# Substitutions in an antibody Fv modelled against a Prunus transposable element protein

The starting design was an antibody Fv with heavy-chain (HC) and light-chain (LC) variable domains, and it settled into no reliable position on its target. That target was a transposable element protein from Prunus, possibly just one domain of it. All structures and changes in binding were computed, and nothing was measured at the bench.

Target sequence: MEQSGSKTSHAEKPEKLKGTDFKRRFLDFKMVDSKPVVKQVEDLQKIIHEILAEGMKINESFQVAFLIEKLPQNWKEFKSYLKHKRKEMSMEDLIIRLRIKEDN

Starting design: VH: EVQLQQSGTVLARPGTSVKMSCKASGYTFTSSSFHWVKQRPGQGLEWIGSIQLDNGKTNYKQKFKGKAKLTAVTSASTAYMEVNSLTNEDSAVYYCTRSLSRSVMQYWGQGTLVTVSA VL: DIQMTQTTSSLSASLGDRVTIGCRASQDIYDDINWYQQKPDGAVRLLIYYLSVLQSGVPSRFSGSGSGTHFSLTISNLEQEDIGTYFCHQTYMSLNTFGSGTKLEIK

Predicted starting complex, target first:
């Protein structure tokens, strides 16, 4: 059973603000053509780690879909291929495939 | 660790049917697929079809549509294949395999030998 | 349907050799190629998946490479236990396809 969202609206301490900051950084995350994709994935993983460490939940299938959608424009064809495969992949599988593609 | 145990050797007459089984043991039985593969004596591997355990969806190679029927009983961790209207061309070893989250045949059964003779 | 072609049906090599087995797809299959070993007794195991990822428990002397439509399985430092038949396999399309196999023998 998957869970989503956060019930942080009733918390009124710095802890609440901290969780909101990581969530905003996740939603605003962008990849650019000028940087290696694997490096940018590492940046996204740091943001996800912080969100999970605050006790918020992001199911893995959503993380996979989100990462695929954020791939930079110069990966457009591989992005389309990955969308075809997204339900068959864990985050680990996806990152492996991204690394293989970038090394080629 | 996943292990697959297949049912034993079958001697069958032409025109009859055979139903063989593949029992999985170990963890991770959700969102995965069983695949069946045919190998005639001295020949290569030929994919027959698959069944997805979470929704029962089957997919068959065209030549096996209507010839093979794949079913599964999730609570028993067991997949089945029935092959009908047997001919000599159906004499083969039949492997079951299991793919977890990747459409990759990670685990293989020992094979079931089917011999069709008059 | 995607065809997977292994032009070499049989290969003989000596212990310690580096052996390369080729496989060609009839269209681009990206990294959706896997390799299996069938031992003489019929037992089959996965060696390599997603083009180049080594399956757990498989010796590191096995490696996969290639791109687009041309792929290779390489066995470095050939050992006696490597006798068997090697099959490539595509999973790009839902209708799976195997190559015809390459039988490896030790001189």

Numbering is sequential along each chain. Binder residues are marked HC or LC, and unmarked residues belong to the target. Each candidate was built on and compared with the template, the best design up to that point.

## Candidate 1

LC p.Asp32Asn/p.Tyr92Leu ranked worse than the starting design. The substitutions removed a negative charge from CDR-L1 and an aromatic ring from CDR-L3. Neither design had a dependable pose, so contacts could not explain the difference.

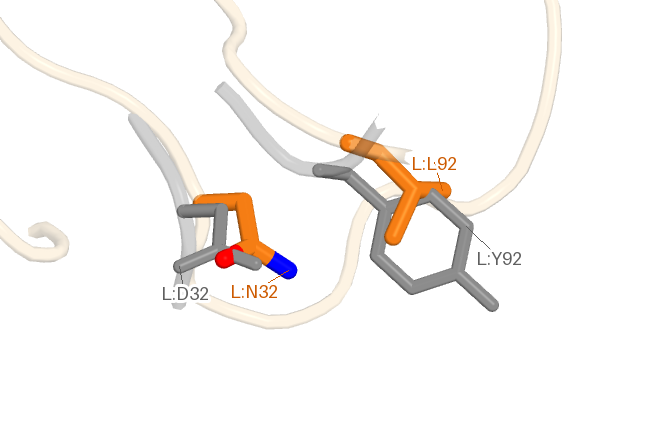
LC p.Asp32Asn/p.Tyr92Leu with the old binder overlaid on the new pose, old side chains gray and new ones orange; target residues, blue in the close-ups, are too distant to appear here. Here and below, any dashes link polar atoms that lie close in one sampled model; the text follows the consensus of the predictions, so the two can differ.

## Candidate 2

HC p.Ser101Gly with LC p.Tyr30Asp was disfavored by the calculation. Glycine allowed CDR-H3 more backbone freedom, while aspartate replaced a broad ring in CDR-L1 with a small charged group. The Fv's placement remained uncertain, leaving the cause unclear.

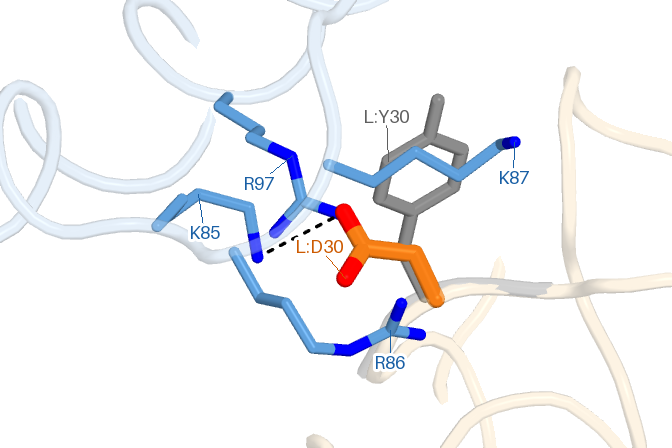
LC p.Tyr30Asp near target Lys85, Arg86, Lys87 and Arg97, with the old binder overlaid on the new pose.

## Candidate 3

HC p.Arg102Val with LC p.Asn96Glu gave a predicted gain and became the template. A defined pose emerged, with HC Val102 in CDR-H3 resting against target Met89. LC Glu96 in CDR-L3 made no persistent contact.

Met89 lies in a loop that also carries Lys85, Arg86 and Lys87. A hydrophobic valine plausibly suited this positive neighborhood better than arginine, and the added glutamate may have improved the charge match. Their contributions could not be separated.

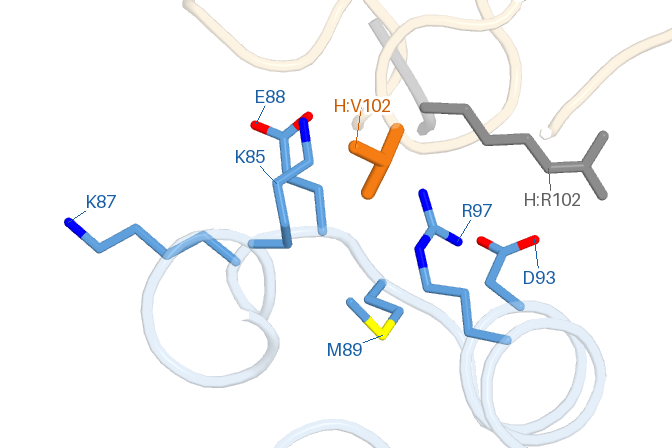
HC p.Arg102Val among target Lys85, Lys87, Glu88, Met89, Asp93 and Arg97.

## Candidate 4

LC p.Asp32Trp/p.Tyr92Asn produced a large predicted loss. In the template, LC Asp32 lay against target Tyr81, hydrogen-bonded to it and formed salt bridges with Lys85 and Arg97. LC Tyr92 also leaned on Tyr81, and its backbone hydrogen-bonded to His84. The candidate had no reliable pose. Tryptophan could not supply the charge, and asparagine offered little packing surface, so either may have been responsible.

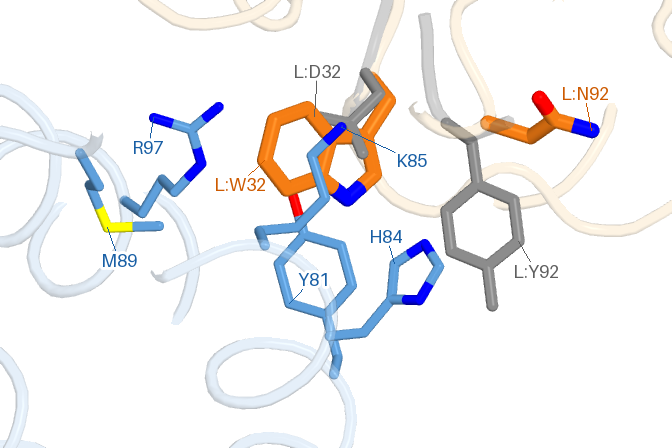
LC p.Asp32Trp/p.Tyr92Asn overlaid on the template's pose, near target Tyr81, His84, Lys85 and Arg97.

## Candidate 5

HC p.Ser33Phe with LC p.Asp32Glu ranked far worse. HC Ser33 in CDR-H1 had made no lasting contact, whereas LC Asp32 had engaged Tyr81, Lys85 and Arg97. The pose became uncertain even though glutamate kept the negative charge. Its extra methylene may have misplaced the carboxylate, or the bulky phenylalanine may have disturbed the heavy-chain loops.

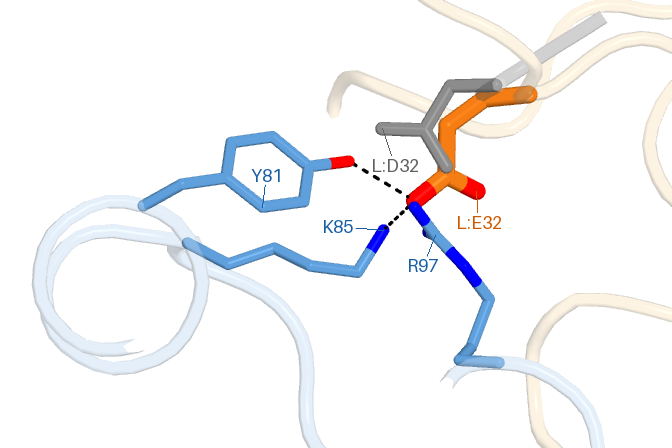
LC p.Asp32Glu beside target Tyr81, Lys85 and Arg97.

## Candidate 6

LC p.Asp32His/p.Tyr50His was predicted to be very harmful. LC Tyr50 in CDR-L2 had covered the helical target residues Ile96, Arg97 and Ile100, and no dependable pose survived the substitutions. Histidine is smaller and more polar than tyrosine, probably a poorer partner for isoleucines. At LC position 32 it also removed the charge behind the salt bridges.

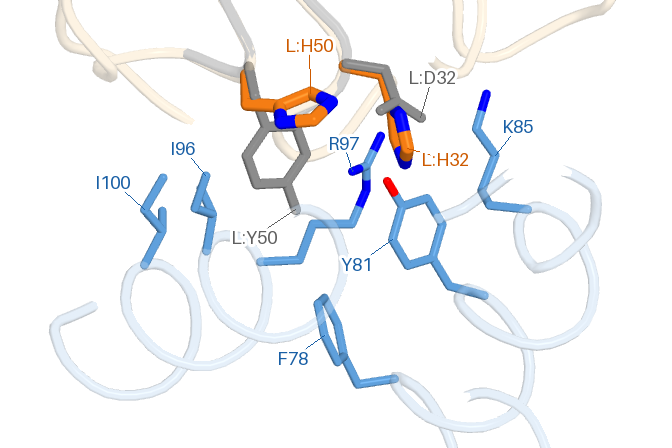
LC p.Asp32His/p.Tyr50His overlaid on the template's pose, near target Tyr81, Lys85, Ile96, Arg97 and Ile100.

## Candidate 7

HC p.Ser31Lys with LC p.Tyr92Leu ranked worse than the template. HC Ser31 in CDR-H1 had no stable partner, while LC Tyr92 had contacted Tyr81 and His84. The candidate could not be placed with confidence. Leucine kept hydrophobic character but lacked a flat ring to lay against Tyr81, a possible explanation, although the lysine may also have contributed.

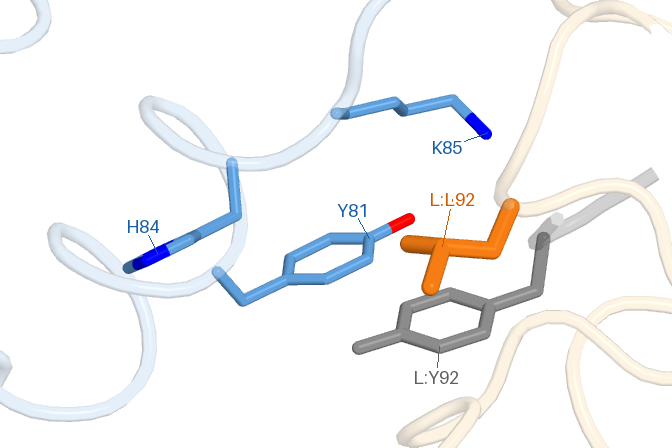
LC p.Tyr92Leu next to target Tyr81, His84 and Lys85.

## Candidate 8

The calculation strongly disfavored LC p.Tyr30Arg/p.Tyr92Ile. Both original tyrosines had packed against target Tyr81, and without them the pose was unresolved. The loss was consistent with a need for aromatic surfaces around this helical residue. Arginine also added positive charge on the side of the Fv that faced Lys85.

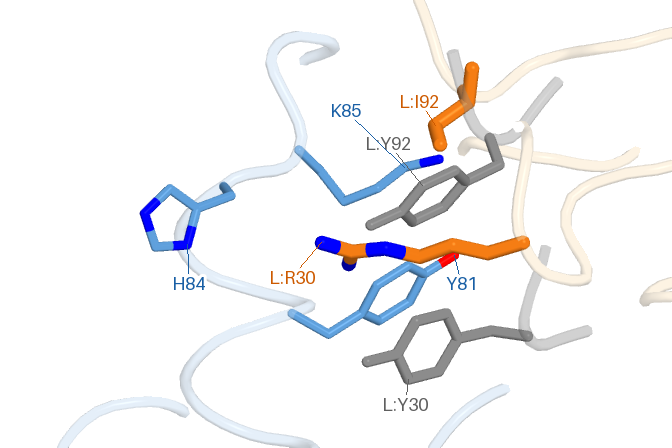
LC p.Tyr30Arg/p.Tyr92Ile around target Tyr81, His84 and Lys85.

## Candidate 9

LC p.Tyr30Trp/p.Tyr92Phe ranked better and was carried forward as the template. LC Trp30 kept the contact with Tyr81. LC Phe92 packed against Tyr81, His84 and Lys85, and its main chain now hydrogen-bonded to that of Arg86, in place of the earlier bond to His84. Elsewhere, HC Ser103 gained a hydrogen bond to Lys87, and LC Met93 settled against Arg86.

Both positions stayed aromatic, and the tyrosine hydroxyls appeared dispensable. A broader ring at LC position 30 and a less polar one at LC position 92 may together have improved the fit where the target's helix gives way to its loop.

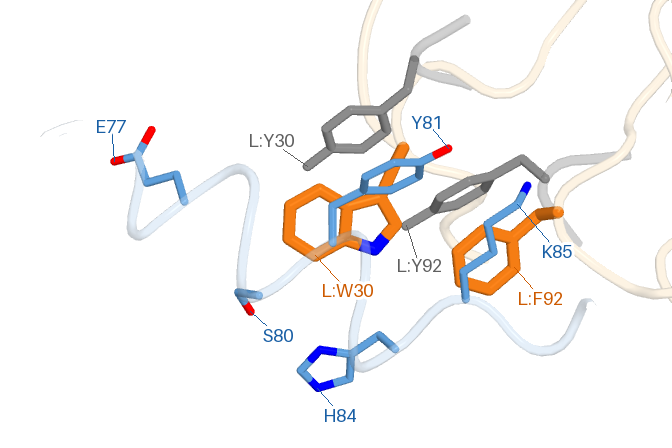
LC p.Tyr30Trp/p.Tyr92Phe with target Glu77, Ser80, Tyr81, His84 and Lys85.

## Candidate 10

HC p.Ser101Leu/p.Val102Met led to a predicted loss. HC Ser101 had only grazed Asp93 and Ile96, whereas leucine packed against Ile96 and Ile100. HC Met102 kept valine's contacts with Lys87, Met89 and Asp93, and LC Val53 reached Asn104.

However, HC Ser31 lost the contact it had by then with Glu92, and the main-chain bond from LC Phe92 to Arg86 disappeared. The added hydrophobic packing may have come at the expense of the fit elsewhere.

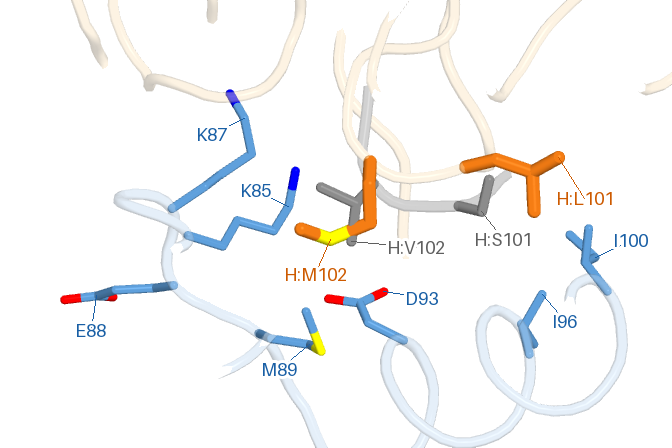
HC p.Ser101Leu/p.Val102Met near target Lys87, Met89, Asp93, Ile96 and Ile100.

## Candidate 11

HC p.Lys57Glu/p.Val102Met was predicted to be harmful. HC Lys57 in CDR-H2 had formed a salt bridge with target Glu88, and the glutamate that replaced it found no steady partner. HC Met102 lay against Asp93 and Arg97, leaving Lys87 and Met89, while HC Ser31 lost Glu92. Reversing a charge opposite Glu88 was a plausible cause, though it was not tested alone.

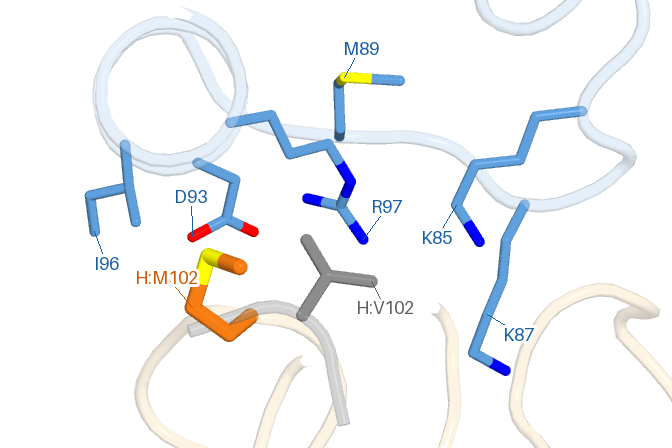
HC p.Val102Met among target Lys85, Lys87, Met89, Asp93, Ile96 and Arg97.

## Candidate 12

HC p.Leu100Ile with LC p.Asp32Asn ranked far below the template. HC Leu100 in CDR-H3 had only brushed Ile96, while LC Asp32 had contacted Tyr81 and paired with Lys85. No trustworthy pose remained. Asparagine resembles aspartate in size and can still hydrogen-bond, which suggested that the charge itself mattered. An effect of isoleucine on loop shape could not be excluded.

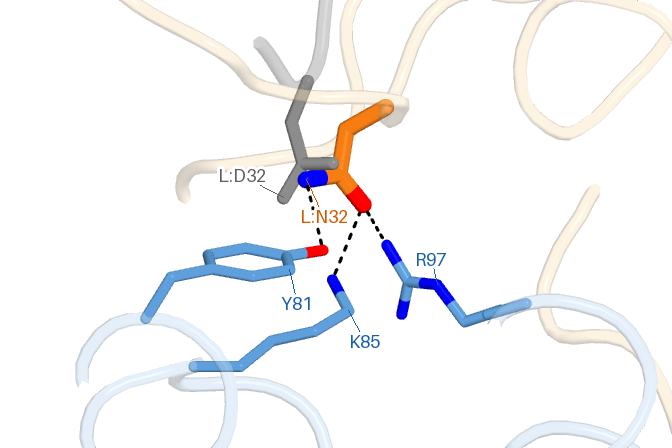
LC p.Asp32Asn facing target Tyr81, Lys85 and Arg97.

## Candidate 13

HC p.Val102Met with LC p.Ser94Lys was disfavored by the calculation. Methionine retained the packing against Lys87, Met89 and Asp93. In CDR-L3, LC Ser94 had shared a main-chain hydrogen bond with Arg86, but lysine made only glancing contact with Lys87. LC Phe92 also lost its bond to Arg86. Repulsion between the new lysine and the basic loop may have loosened this backbone pairing.

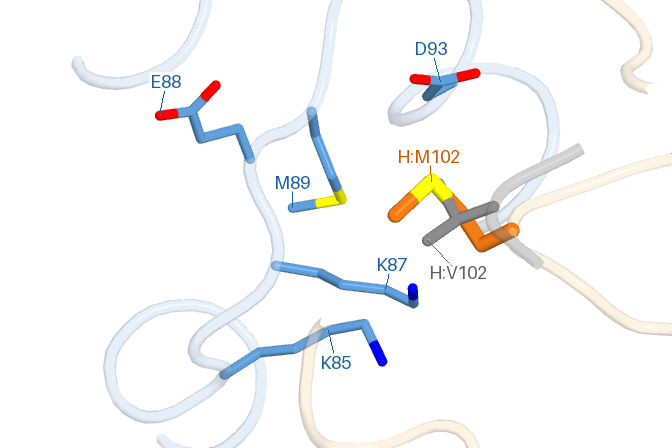
HC p.Val102Met beside target Lys85, Lys87, Glu88, Met89 and Asp93.

## Candidate 14

A large predicted loss followed LC p.Asp32Ile/p.Tyr50His. LC Asp32 had engaged Tyr81 and Lys85, and LC Tyr50 had rested on Arg97 and Ile100. The candidate lacked a defined pose. Isoleucine's side chain could form neither a salt bridge nor a hydrogen bond, a likely cost. Histidine at LC position 50 had again accompanied the removal of LC Asp32, so its own effect remained unknown.

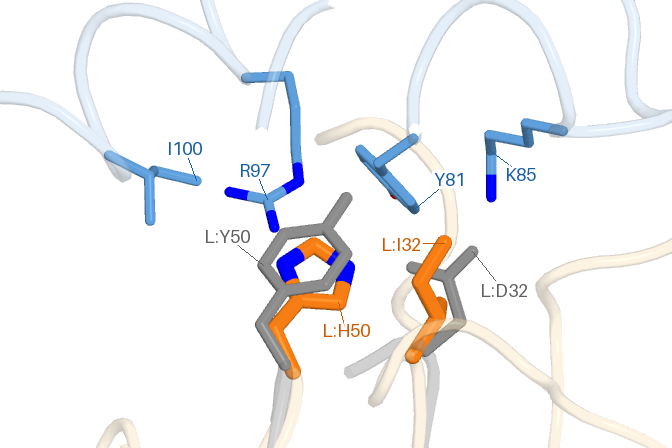
LC p.Asp32Ile/p.Tyr50His overlaid on the template's pose, near target Tyr81, Lys85, Arg97 and Ile100.

## Candidate 15

HC p.Ser31Tyr with LC p.Asp31Arg ranked worse. The pose shifted: where HC Ser31 had touched Glu92, tyrosine packed against Glu60 and Ser61 and hydrogen-bonded to their backbone. LC Asp31 in CDR-L1 had skimmed Arg97, while arginine lay against Ile100.

HC Val102 gained a main-chain bond with Glu88, and LC Asp32 a salt bridge with Arg97. In exchange, HC Lys57 lost Glu88, HC Ser103 lost its bond to Lys87, and LC Phe92 came off His84. The larger side chains apparently steered the Fv into a less favorable arrangement.

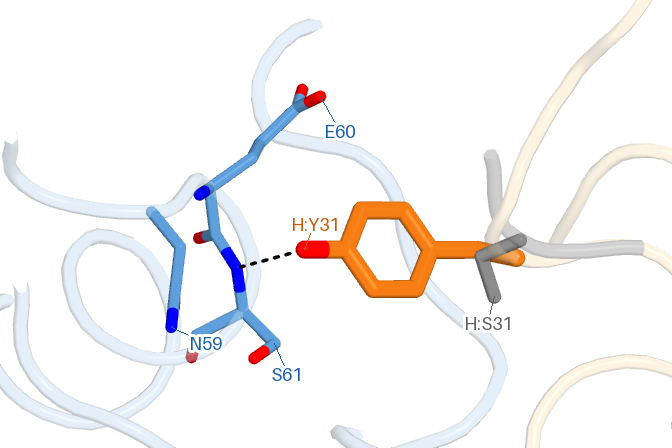
HC p.Ser31Tyr near target Asn59, Glu60 and Ser61, with the old binder overlaid on the new pose.

## Candidate 16

HC p.Ser101Arg with LC p.Met93Tyr was strongly disfavored. Unlike the lightly engaged serine, HC Arg101 packed against Glu92 and formed a salt bridge with it. LC Tyr93 lay against Arg86, as methionine had. However, HC Ser31 lost Glu92, HC Val102 lost Asp93, and HC Ser103 lost its bond to Lys87. The long arginine may have displaced its neighbors, costing more than the salt bridge returned.

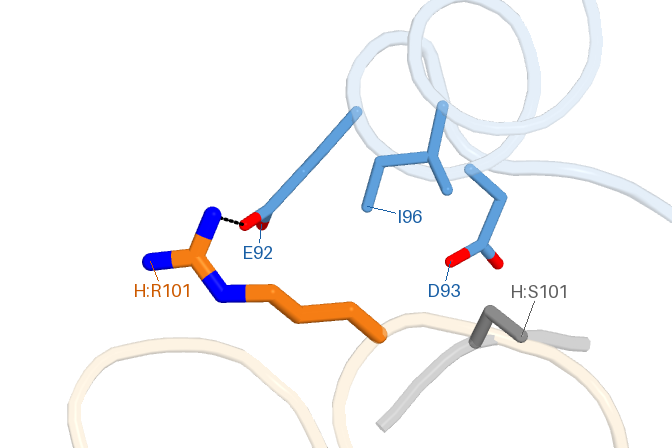
HC p.Ser101Arg with target Glu92, Asp93 and Ile96.

## Candidate 17

HC p.Val102Met/p.Ser103Gly was predicted to be helpful and became the template. HC Met102 kept Lys87, Met89 and Asp93, extended to Lys85, and hydrogen-bonded to Lys87 through its backbone. HC Gly103 gave up serine's bond to Lys87 and stayed at the fringe of that residue.

HC Ser31 gained a backbone bond to Glu92, and LC Val53 met Asn104. LC Phe92 traded its main-chain bond to Arg86 for packing, while LC Met93 drew back from Arg86. Methionine had appeared in candidates 10, 11 and 13, all predicted losses, so its value seemed to depend on context. An adjacent glycine may have given CDR-H3 the freedom to seat it.

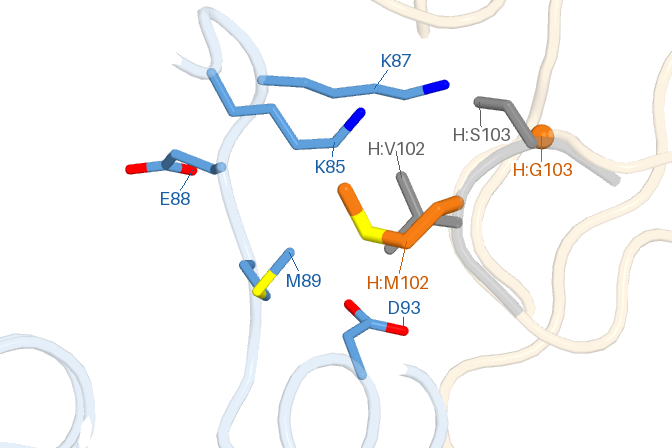
HC p.Val102Met/p.Ser103Gly among target Lys85, Lys87, Glu88, Met89 and Asp93.

## Candidate 18

HC p.Asp54Ser with LC p.Met93Asp was favored by the calculation and was kept. HC position 54 in CDR-H2 made no persistent contact with either side chain. LC Met93 had only brushed Arg86 and Lys87, whereas aspartate formed a salt bridge with Arg86. Matching the loop's positive charge was the more visible explanation, though an indirect contribution from the serine remained possible.

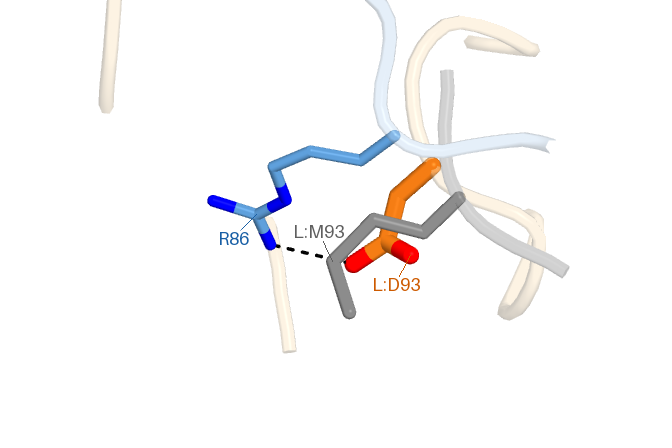
LC p.Met93Asp opposite target Arg86.

## The final design

Candidate 18 was the best overall, ranking far above the start with a confidently predicted interface. It carried HC p.Asp54Ser/p.Arg102Met/p.Ser103Gly and LC p.Tyr30Trp/p.Tyr92Phe/p.Met93Asp/p.Asn96Glu.

Final sequence: VH: EVQLQQSGTVLARPGTSVKMSCKASGYTFTSSSFHWVKQRPGQGLEWIGSIQLSNGKTNYKQKFKGKAKLTAVTSASTAYMEVNSLTNEDSAVYYCTRSLSMGVMQYWGQGTLVTVSA VL: DIQMTQTTSSLSASLGDRVTIGCRASQDIWDDINWYQQKPDGAVRLLIYYLSVLQSGVPSRFSGSGSGTHFSLTISNLEQEDIGTYFCHQTFDSLETFGSGTKLEIK

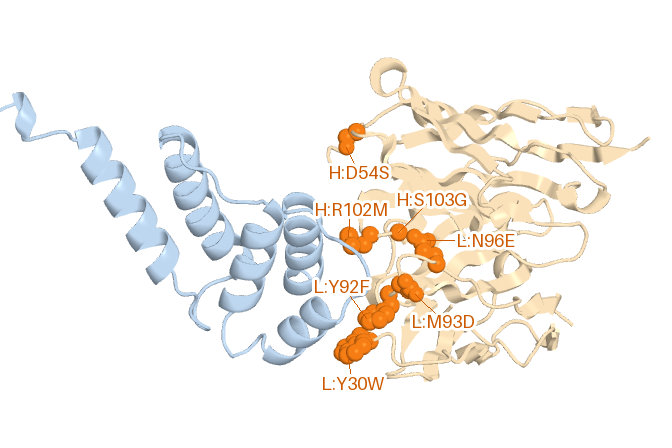
The final complex, with the target pale blue, the binder pale orange and side chains that differ from the start shown as orange spheres.

## What the predictions favor against this target

The modelled site was the loop from Lys85 to Met89 and its flanking helices. The predictions favored acidic side chains opposite the loop's basic residues: LC Asp32 with Lys85, LC Asp93 with Arg86 and LC Glu96 with Lys87. The loop's Glu88 took the opposite charge, HC Lys57. LC Asp32 also hydrogen-bonded to Tyr81, and every candidate that replaced it ranked lower, although each carried a second substitution.

Aromatic rings suited the helices. LC Trp30 and LC Phe92 covered Tyr81 and His84, while LC Tyr49 and LC Tyr50 lay against Ile100, the latter also against Arg97. The main chain of CDR-L3 added hydrogen bonds, from LC Thr91 to Lys85 and from LC Phe92, once again, to Arg86.

At HC position 102, the predictions favored a hydrophobic side chain against Met89, either valine or methionine followed by glycine. Small polar residues suited the acidic patch, with HC Thr30 bonding to Glu92 and HC Ser31 to Glu92 and Asp93.

Within the limits of paired substitutions, the predictions argued against replacing LC Asp32, removing the rings at LC positions 30 and 92, adding positive charge near the basic loop, reversing the charge of HC Lys57, or enlarging HC Ser31 and HC Ser101. A new contact was no assurance of a predicted gain when established contacts were lost with it.